The target is a Rieske (2Fe-2S) protein from Litorimonas.

Target sequence: MGQSFIKAVAFDDLVDRKSACMKLNDWPVLLIYSNEKVFALMNMCSHQNSELEGGRIRRGTIMCPLHGARFKLENGENIGGQYPPVKTFNSRIEDGWVEVEIPDEAYVAEIASASGF

Starting binder: SAEERLRRLVDRASDRLREFANNFWEEFREDDDTDEDDIDDFVRFFDKIYRYYLRRLRAAAGNMDGEDLFREYYRRFLRIRERYVRRMRRKLQ

Computed backbone of the complex, before any changes:
């Protein structure tokens, strides 16, 4: 399965906003600027597929805003190990843009346990 | 019955509130650099979660009168919030 870097957001914009979310080849991506680094994660908590966007960022982790699970920004691992890791993506800065390495195959949402509870 | 189903959903929503509060507390407890701003963060997130599930509970009730159950959910929300805020404040002392 191939992957390609896709232009996501201007680096200066990400630095100012601290985060940005978008779809890249239908993959839900959350970009975070923290500790002078760019992190790219799937914008989907592994517990109930809720969005991670808006979660509290502290000490290299993001906390799911709905149920409080924490994931390492660097590799998506769940603090405490209760839940599967969140997918992360490689990123780079090219000509003033953040680019994200995204699978060539478009993301297809898994079926909805979108129960909401 | 519809009331029994809504009660089960209220119980699940209450469990989600407890889950978040406990997860936040575990991070807070482990972190030596916490202050009152972190407690304000807790309240902000917790209140949003309460409102999120209340909307879903009202939708699940449809035209049924669920007001007694919604009031019970609100009382649970207040009790959990008070418990965890108090716990966090004690750690800061």
């Amino acid at each position: 399965m191939g992957q390609s870097f896709i232009k996501a957001v201007a680096f200066d914009d990400l630095v100012d906003r601290k985060s940005a979310c978008m779809k890249l080849n239908d993959w839900p991506v959350l970009l975070i600027y923290s500790n002078e680094k760019v992190f790219a994660l799937m914008n989907m908590c592994s517990h109930q597929n809720s969005e991670l966007e808006g979660g509290r960022i502290r000490r290299g982790t993001i906390m799911c805003p709905l149920h409080g699970a924490r994931f390492k920004l660097e590799n998506g691992e769940n603090i405490g190990g209760q839940y599967p890791p969140v997918k992360t993506f490689n990123s780079r800065i090219e000509d003033g843009w953040v680019e994200v390495e995204i699978p060539d195959e478009a993301y297809v949402a898994e079926i909805a346990s979108a129960s909401g509870f | 019955s519809a009331e029994e189903r809504l009660r089960r959903l209220v119980d699940r929503a209450s469990d989600r509130l407890r889950e978040f509060a406990n997860n936040f507390w575990e991070e807070f407890r482990e972190d030596d650099d916490t202050d009152e701003d972190d407690i304000d963060d807790f309240v902000r997130f917790f209140d949003k979660i309460y409102r999120y599930y209340l909307r879903r509970l009202r939708a699940a009730a449809g035209n049924m009168d669920g007001e007694d159950l919604f009031r019970e959910y609100y009382r649970r929300f207040l009790r959990i919030r008070e418990r965890y805020v108090r716990r966090m404040r004690r750690k800061l002392q």

Every structure here is computed, and every verdict on binding comes from a prediction about the interface rather than a measurement.

## Design 1

Q: Is binding preserved when the binder's Asn23 goes to Phe and its Arg56 to Leu?

A: No, it is predicted to fall sharply against the starting binder, our reference until a design improves on it. Asn23 and Arg56 hydrogen-bond to the backbones of target His67 and Ser115, respectively. Neither new side chain can do that, and the variant cannot be placed reliably.

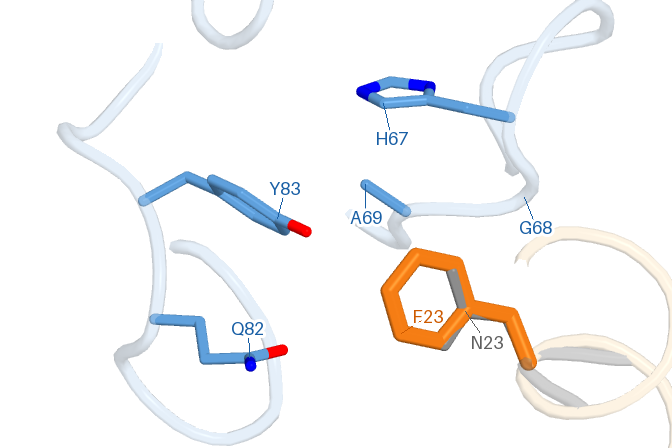
Asn23 to Phe, overlaid on the reference pose near target His67 and Gly68, with the old side chain gray, the new one orange and target residues blue. Throughout, dashed lines are the polar contacts of just the one model drawn; the text goes by what most predictions agree on, which may be fewer bonds.

## Design 2

Q: Does binding survive Glu27 to Met and Arg56 to Lys intact?

A: No, it weakens in the prediction. Met27 still lies against target Arg56 and Arg70 but lacks the charge for Glu27's salt bridges to them. Binder Lys56 touches target Gly116 and Phe117 but loses the Ser115 hydrogen bond. Either loss could matter.

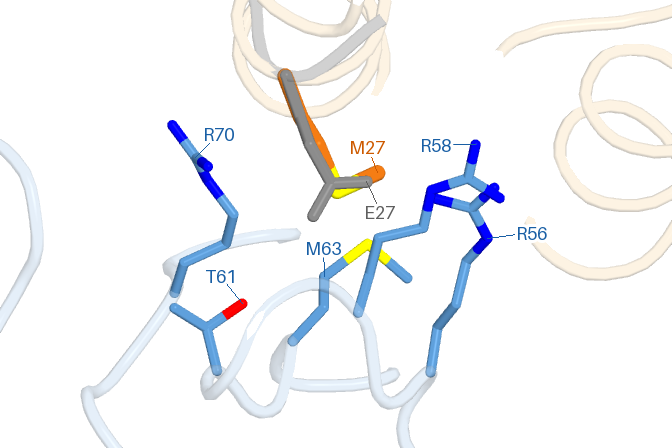
Glu27 to Met, with target Arg56, Arg58, Met63 and Arg70.

## Design 3

Q: Do Asn23 to Gly and Glu27 to Phe make the binder stick better?

A: No, predicted binding is much worse, and no dependable pose emerges. The pair removes the side chains that bond to target His67, Arg56 and Arg70. Glycine may also loosen the first helix.

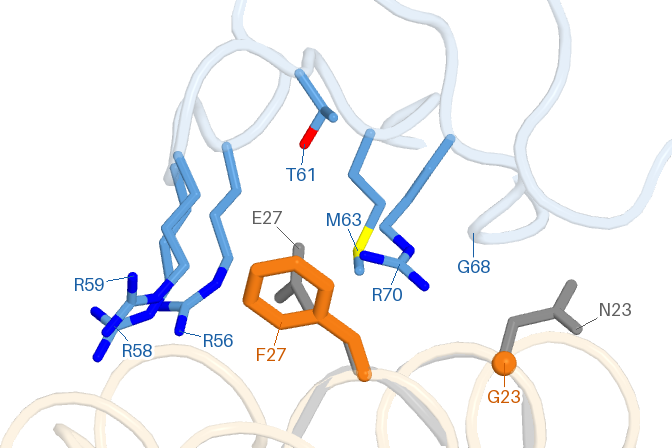
Glu27 to Phe and Asn23 to Gly, overlaid on the reference pose near target Arg56, Gly68 and Arg70.

## Design 4

Q: Would Arg16 to Asn and Asp41 to Glu compromise the binder's hold?

A: Unlikely; the hold is predicted to tighten, and this becomes the reference. Asn16 rests on target His67, whereas Arg16 bonded to the Phe117 backbone. Glu41 keeps the salt bridge to target Arg56 and, being longer, also packs against it. The gain could come from either, and arrives although Glu27 loses its bridge to target Arg70.

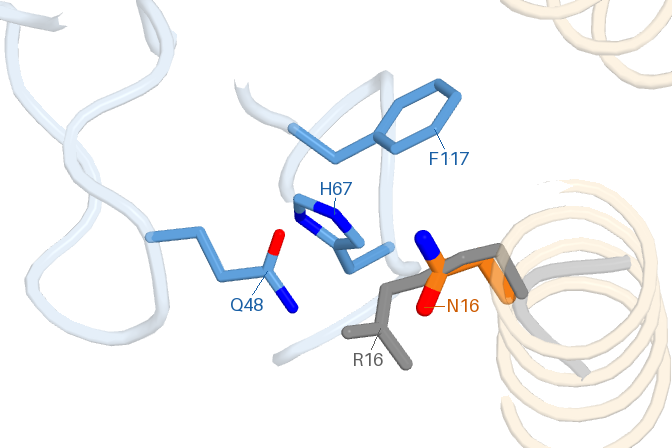
Arg16 to Asn, with target Gln48, His67 and Phe117.

## Design 5

Q: Tell me if Phe20 to Asn and Glu30 to Lys compromise binding.

A: Yes, severely in the prediction, which finds no convincing pose. Small, polar Asn is a poor substitute for the ring covering target His67 and Gly68. Glu30 only grazes target Arg59, but a lysine there may be repelled.

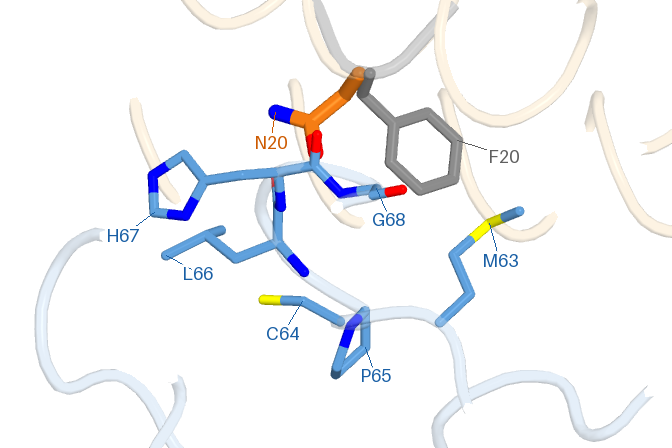
Phe20 to Asn, overlaid on the reference pose near target Met63, His67 and Gly68.

## Design 6

Q: Are Phe45 to Arg and Tyr84 to Asp likely to strengthen binding?

A: Yes, the prediction improves, and both replacements join the reference. Arg45 gives up Phe45's contact with target Pro65, stays against target Arg56 and adds a hydrogen bond to the Gly54 backbone. Glu27 regains its bridge to target Arg70. Position 84, on the third helix, makes no lasting target contact either way, so Arg45 is the likelier cause, though it is not tested alone.

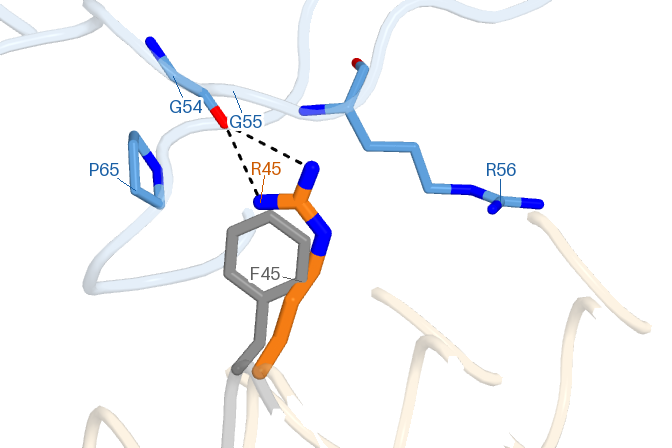
Phe45 to Arg, with target Gly54, Gly55, Arg56 and Pro65.

## Design 7

Q: Is binding preserved with Asn16 to Arg and Glu27 to Gln?

A: No, predicted binding is reduced. Arg16 returns from target His67 to Phe117. Gln27 keeps Glu27's packing but trades salt bridges with target Arg56 and Arg70 for a hydrogen bond to Arg56. Charge probably matters here, although the reversal at 16 may contribute.

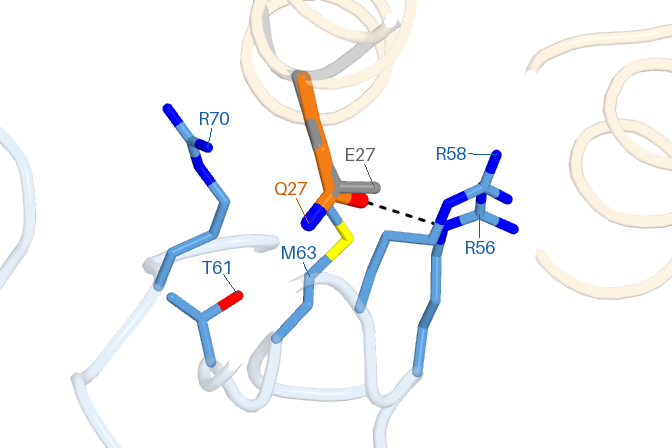
Glu27 to Gln, with target Arg56, Arg58, Met63 and Arg70.

## Design 8

Q: Does binding survive Glu19 to Asn and Tyr52 to Val intact?

A: Yes, it is computed to be about the same, and the reference stands. Val52 still reaches target Leu66, suggesting that a ring is optional. Asn19 drops the hydrogen bond to target Tyr83, and Asn16 leaves His67, but binder Arg56 gains a bond to the target's Gly116 backbone, which may compensate.

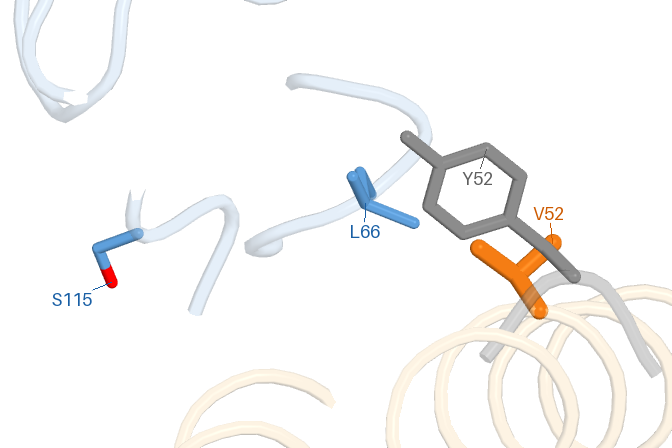
Tyr52 to Val, with target Leu66 and Ser115.

## Design 9

Q: Do Phe24 to Ala and Glu41 to Asp make the binder stick better?

A: No, they make predicted binding worse. Phe24 lies against target Arg56 and Met63, while Ala24 hardly reaches Met63. Asp41 keeps the salt bridge to target Arg56 without the extra packing. Both replacements thin the cover around that arginine, a plausible cause.

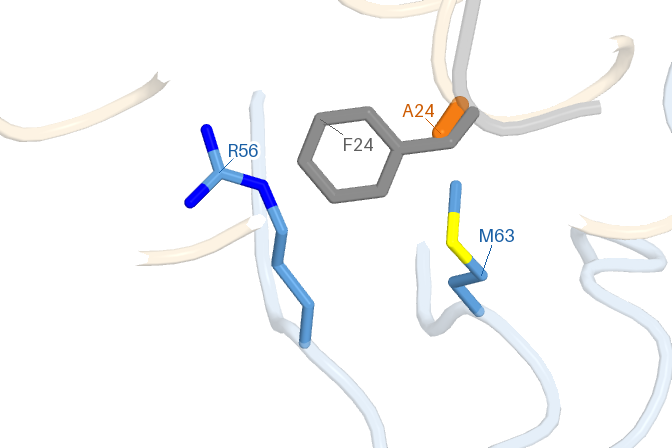
Phe24 to Ala, with target Arg56 and Met63.

## Design 10

Q: Would Glu27 to Lys and Asp33 to Asn compromise the binder's hold?

A: Yes, a large loss is predicted, with no trustworthy pose. Lys27 puts positive charge where Glu27 paired with target Arg56 and Arg70, so repulsion is likely. Loop residue Asp33 bonds to target Arg58 through its backbone, which Asn could also do, but another nearby negative charge disappears.

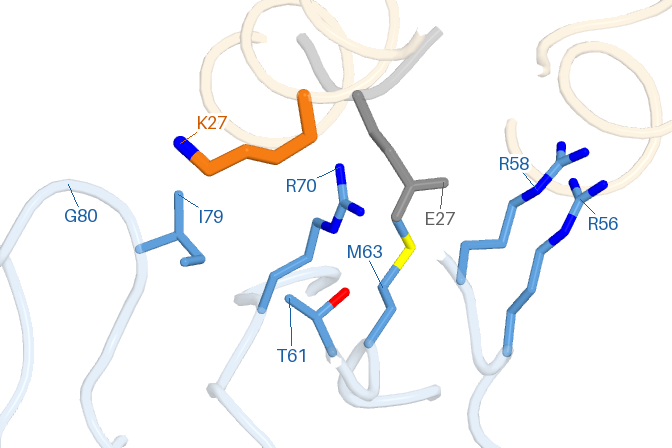
Glu27 to Lys, with target Arg56, Arg58 and Arg70.

## Design 11

Q: Tell me if Arg12 to His and Phe20 to Met compromise binding.

A: Yes, modelled binding is weaker. His12 keeps contact with target Phe117, adds Gly116 and bonds to the Ser115 backbone. Met20, however, touches only His67, where Phe20 also covered Met63 and Gly68. Losing the broad ring seems to outweigh the gains.

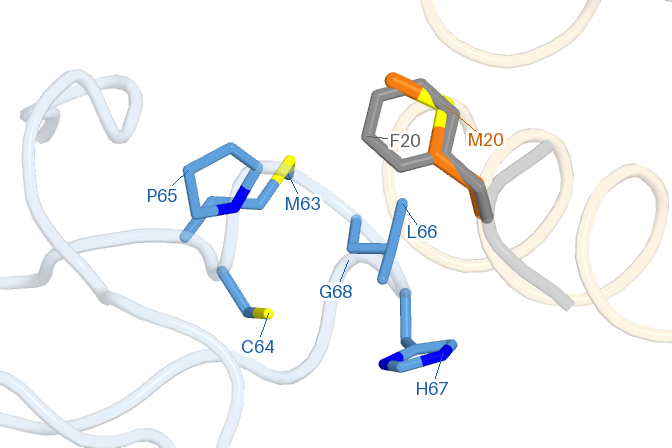
Phe20 to Met, with target Met63, His67 and Gly68.

## Design 12

Q: Are Arg45 to Leu and Ile49 to Ala likely to strengthen binding?

A: No, they are expected to weaken it greatly. Leu45 cannot replace the hydrogen bond to target Gly54 and only brushes target Arg56. Ala49 still meets target Leu66, but offers less hydrophobic surface. Tyr53 gains a bond to that leucine's backbone, while Asp33 loses its bond to target Arg58.

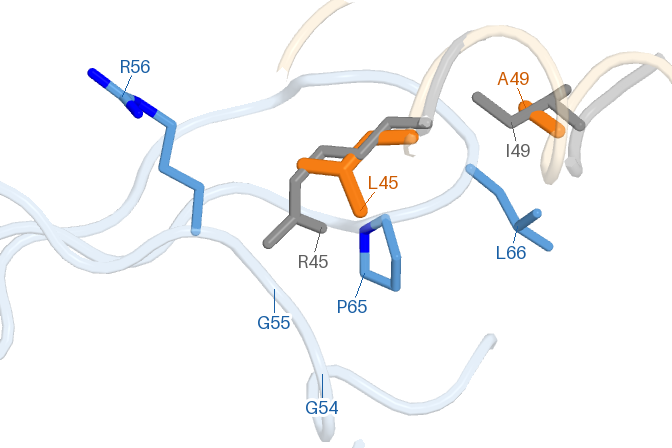
Arg45 to Leu and Ile49 to Ala, with target Gly54, Arg56 and Leu66.

## Design 13

Q: Is binding preserved with Glu19 to Ile and Phe20 to Lys?

A: No, predicted binding drops steeply and the pose is uncertain. Ile19 cannot hydrogen-bond to target Tyr83, but Design 8 tolerates that loss. Suspicion therefore falls on Lys20, which puts a charge where a ring covered target Met63, His67 and Gly68.

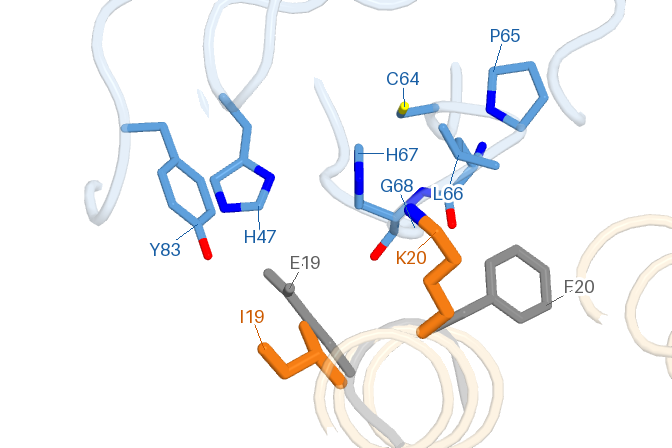
Phe20 to Lys and Glu19 to Ile, overlaid on the reference pose near target His67, Gly68 and Tyr83.

## Design 14

Q: Does binding survive Leu9 to Phe and Asn16 to Ser intact?

A: Yes, the prediction is essentially unchanged, and the reference stays. Phe9 only skims target Phe117, as Ser16 does target His67, where both earlier side chains packed. Binder Arg56 and Leu57 also stop packing on Phe117. These contacts may individually count for little.

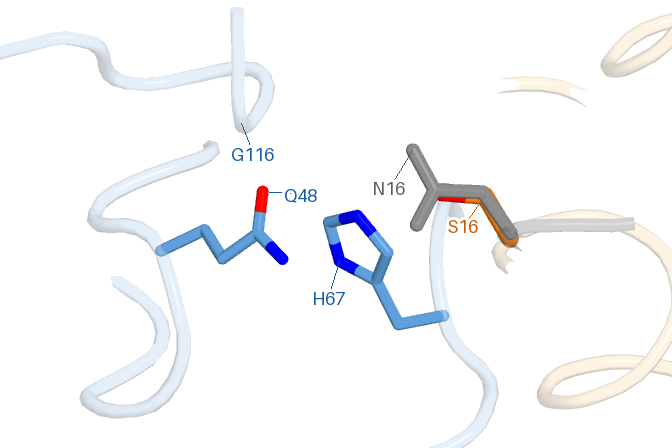
Asn16 to Ser, with target Gln48, His67 and Gly116.

## Design 15

Q: Do Asn16 to His and Phe20 to Leu make the binder stick better?

A: No, computed binding worsens. His16 adds hydrogen bonds to target His67 and the Phe117 backbone, yet Leu20 keeps only His67, losing Met63 and Gly68. As with Met20, being hydrophobic appears insufficient without the flat ring.

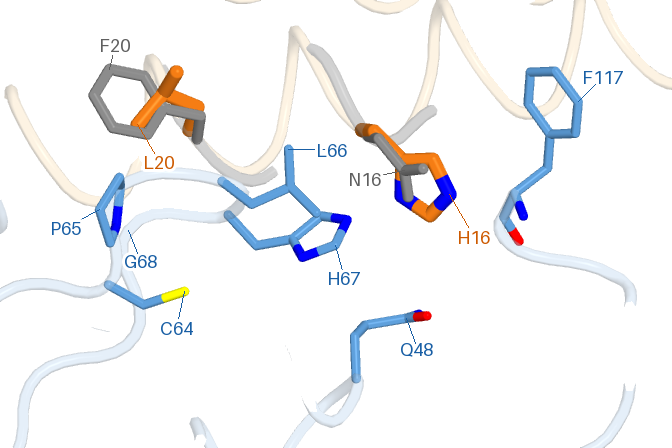
Phe20 to Leu and Asn16 to His, with target His67, Gly68 and Phe117.

## Design 16

Q: Would Leu9 to Arg and Phe20 to Asn compromise the binder's hold?

A: Yes, heavily, according to the prediction. Arg9 makes only glancing contact with target Phe117, a loss tolerated in Design 14. Asn20 is the stronger suspect: it gives up target Met63 and Gly68, and Ile49 also comes away from target Leu66.

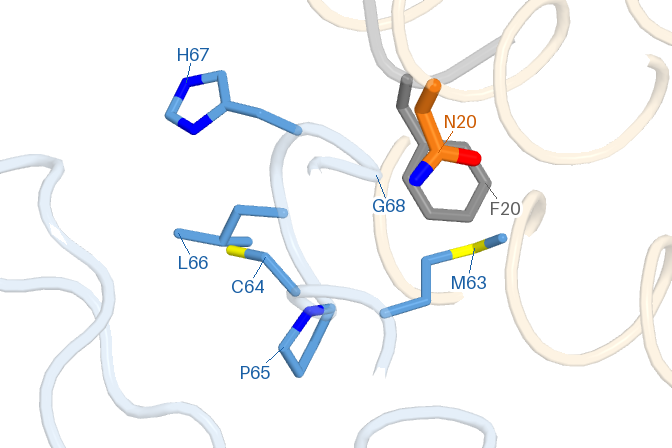
Phe20 to Asn, with target Met63, Leu66, His67 and Gly68.

## Design 17

Q: Tell me if Asp38 to Glu and Arg56 to Met compromise binding.

A: Yes, predicted binding is far weaker. Glu38 keeps the salt bridges to target Arg56 and Arg58, but Asp33 loses its bond to Arg58 and Glu41 its packing on Arg56, perhaps displaced by the longer side chain. Binder Met56 stays on target Phe117 without the Ser115 hydrogen bond. The two effects cannot be separated.

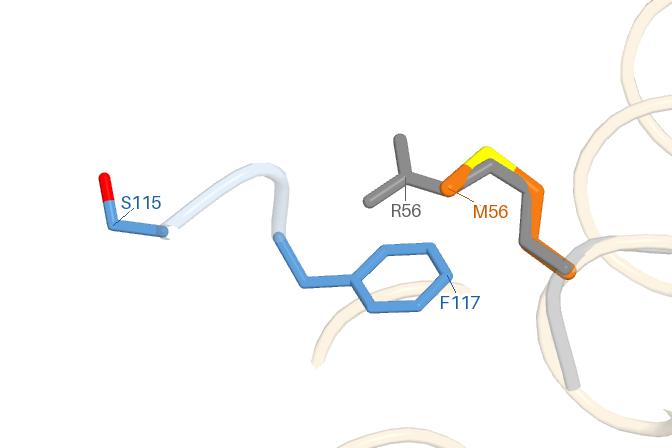
Binder Arg56 to Met, with target Ser115 and Phe117.

## Design 18

Q: Are Thr34 to Gln and Arg45 to Trp likely to strengthen binding?

A: No, they are predicted to weaken it substantially. Trp45 spreads over target Gly55, Arg56 and Met63 but forfeits the Gly54 hydrogen bond. In the loop, Gln34 loses Thr34's faint contact with target Arg58, and Asp33 loses its bond there too. Added bulk does not seem to make up for these polar contacts.

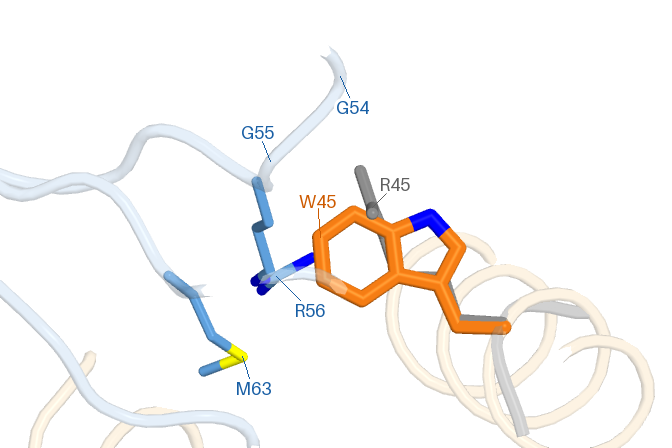
Arg45 to Trp, with target Gly54, Gly55, Arg56 and Met63.

## What the predictions favor

The best binder is Design 6, carrying Asn16, Glu41, Arg45 and Asp84. It is predicted to bind far better than the start, with a confidently modelled interface.

Final binder: SAEERLRRLVDRASDNLREFANNFWEEFREDDDTDEDDIDEFVRRFDKIYRYYLRRLRAAAGNMDGEDLFREYYRRFLRIRERDVRRMRRKLQ

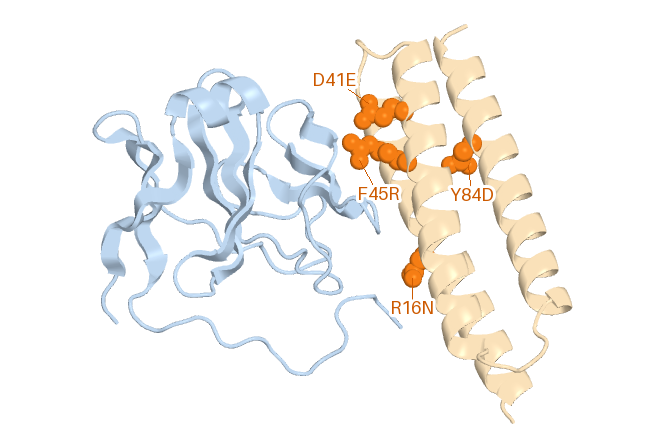
The whole final complex, with the target pale blue, the binder pale orange and side chains differing from the start as orange spheres.

Because replacements come in pairs, single-position lessons are inferences. The predictions favor acidic binder residues facing the target's Arg56, Arg58, Arg59 and Arg70, especially Glu27, supported by Asp31, Asp38 and Glu41. They favor aromatic rings at binder positions 20 and 24 over target Met63 and its surroundings, and hydrophobic cover for target Leu66 from Ile49. They also favor hydrogen-bond donors: Asn23 for the target's His67 backbone, Arg45 for Gly54 and binder Arg56 for Ser115.

Binder positions 9, 16, 19 and 52 look more forgiving. The changes to avoid are removing or reversing the charge at 27, taking the ring from 20 or 24, and swapping the donors at 23, 45 or 56 for hydrophobic bulk.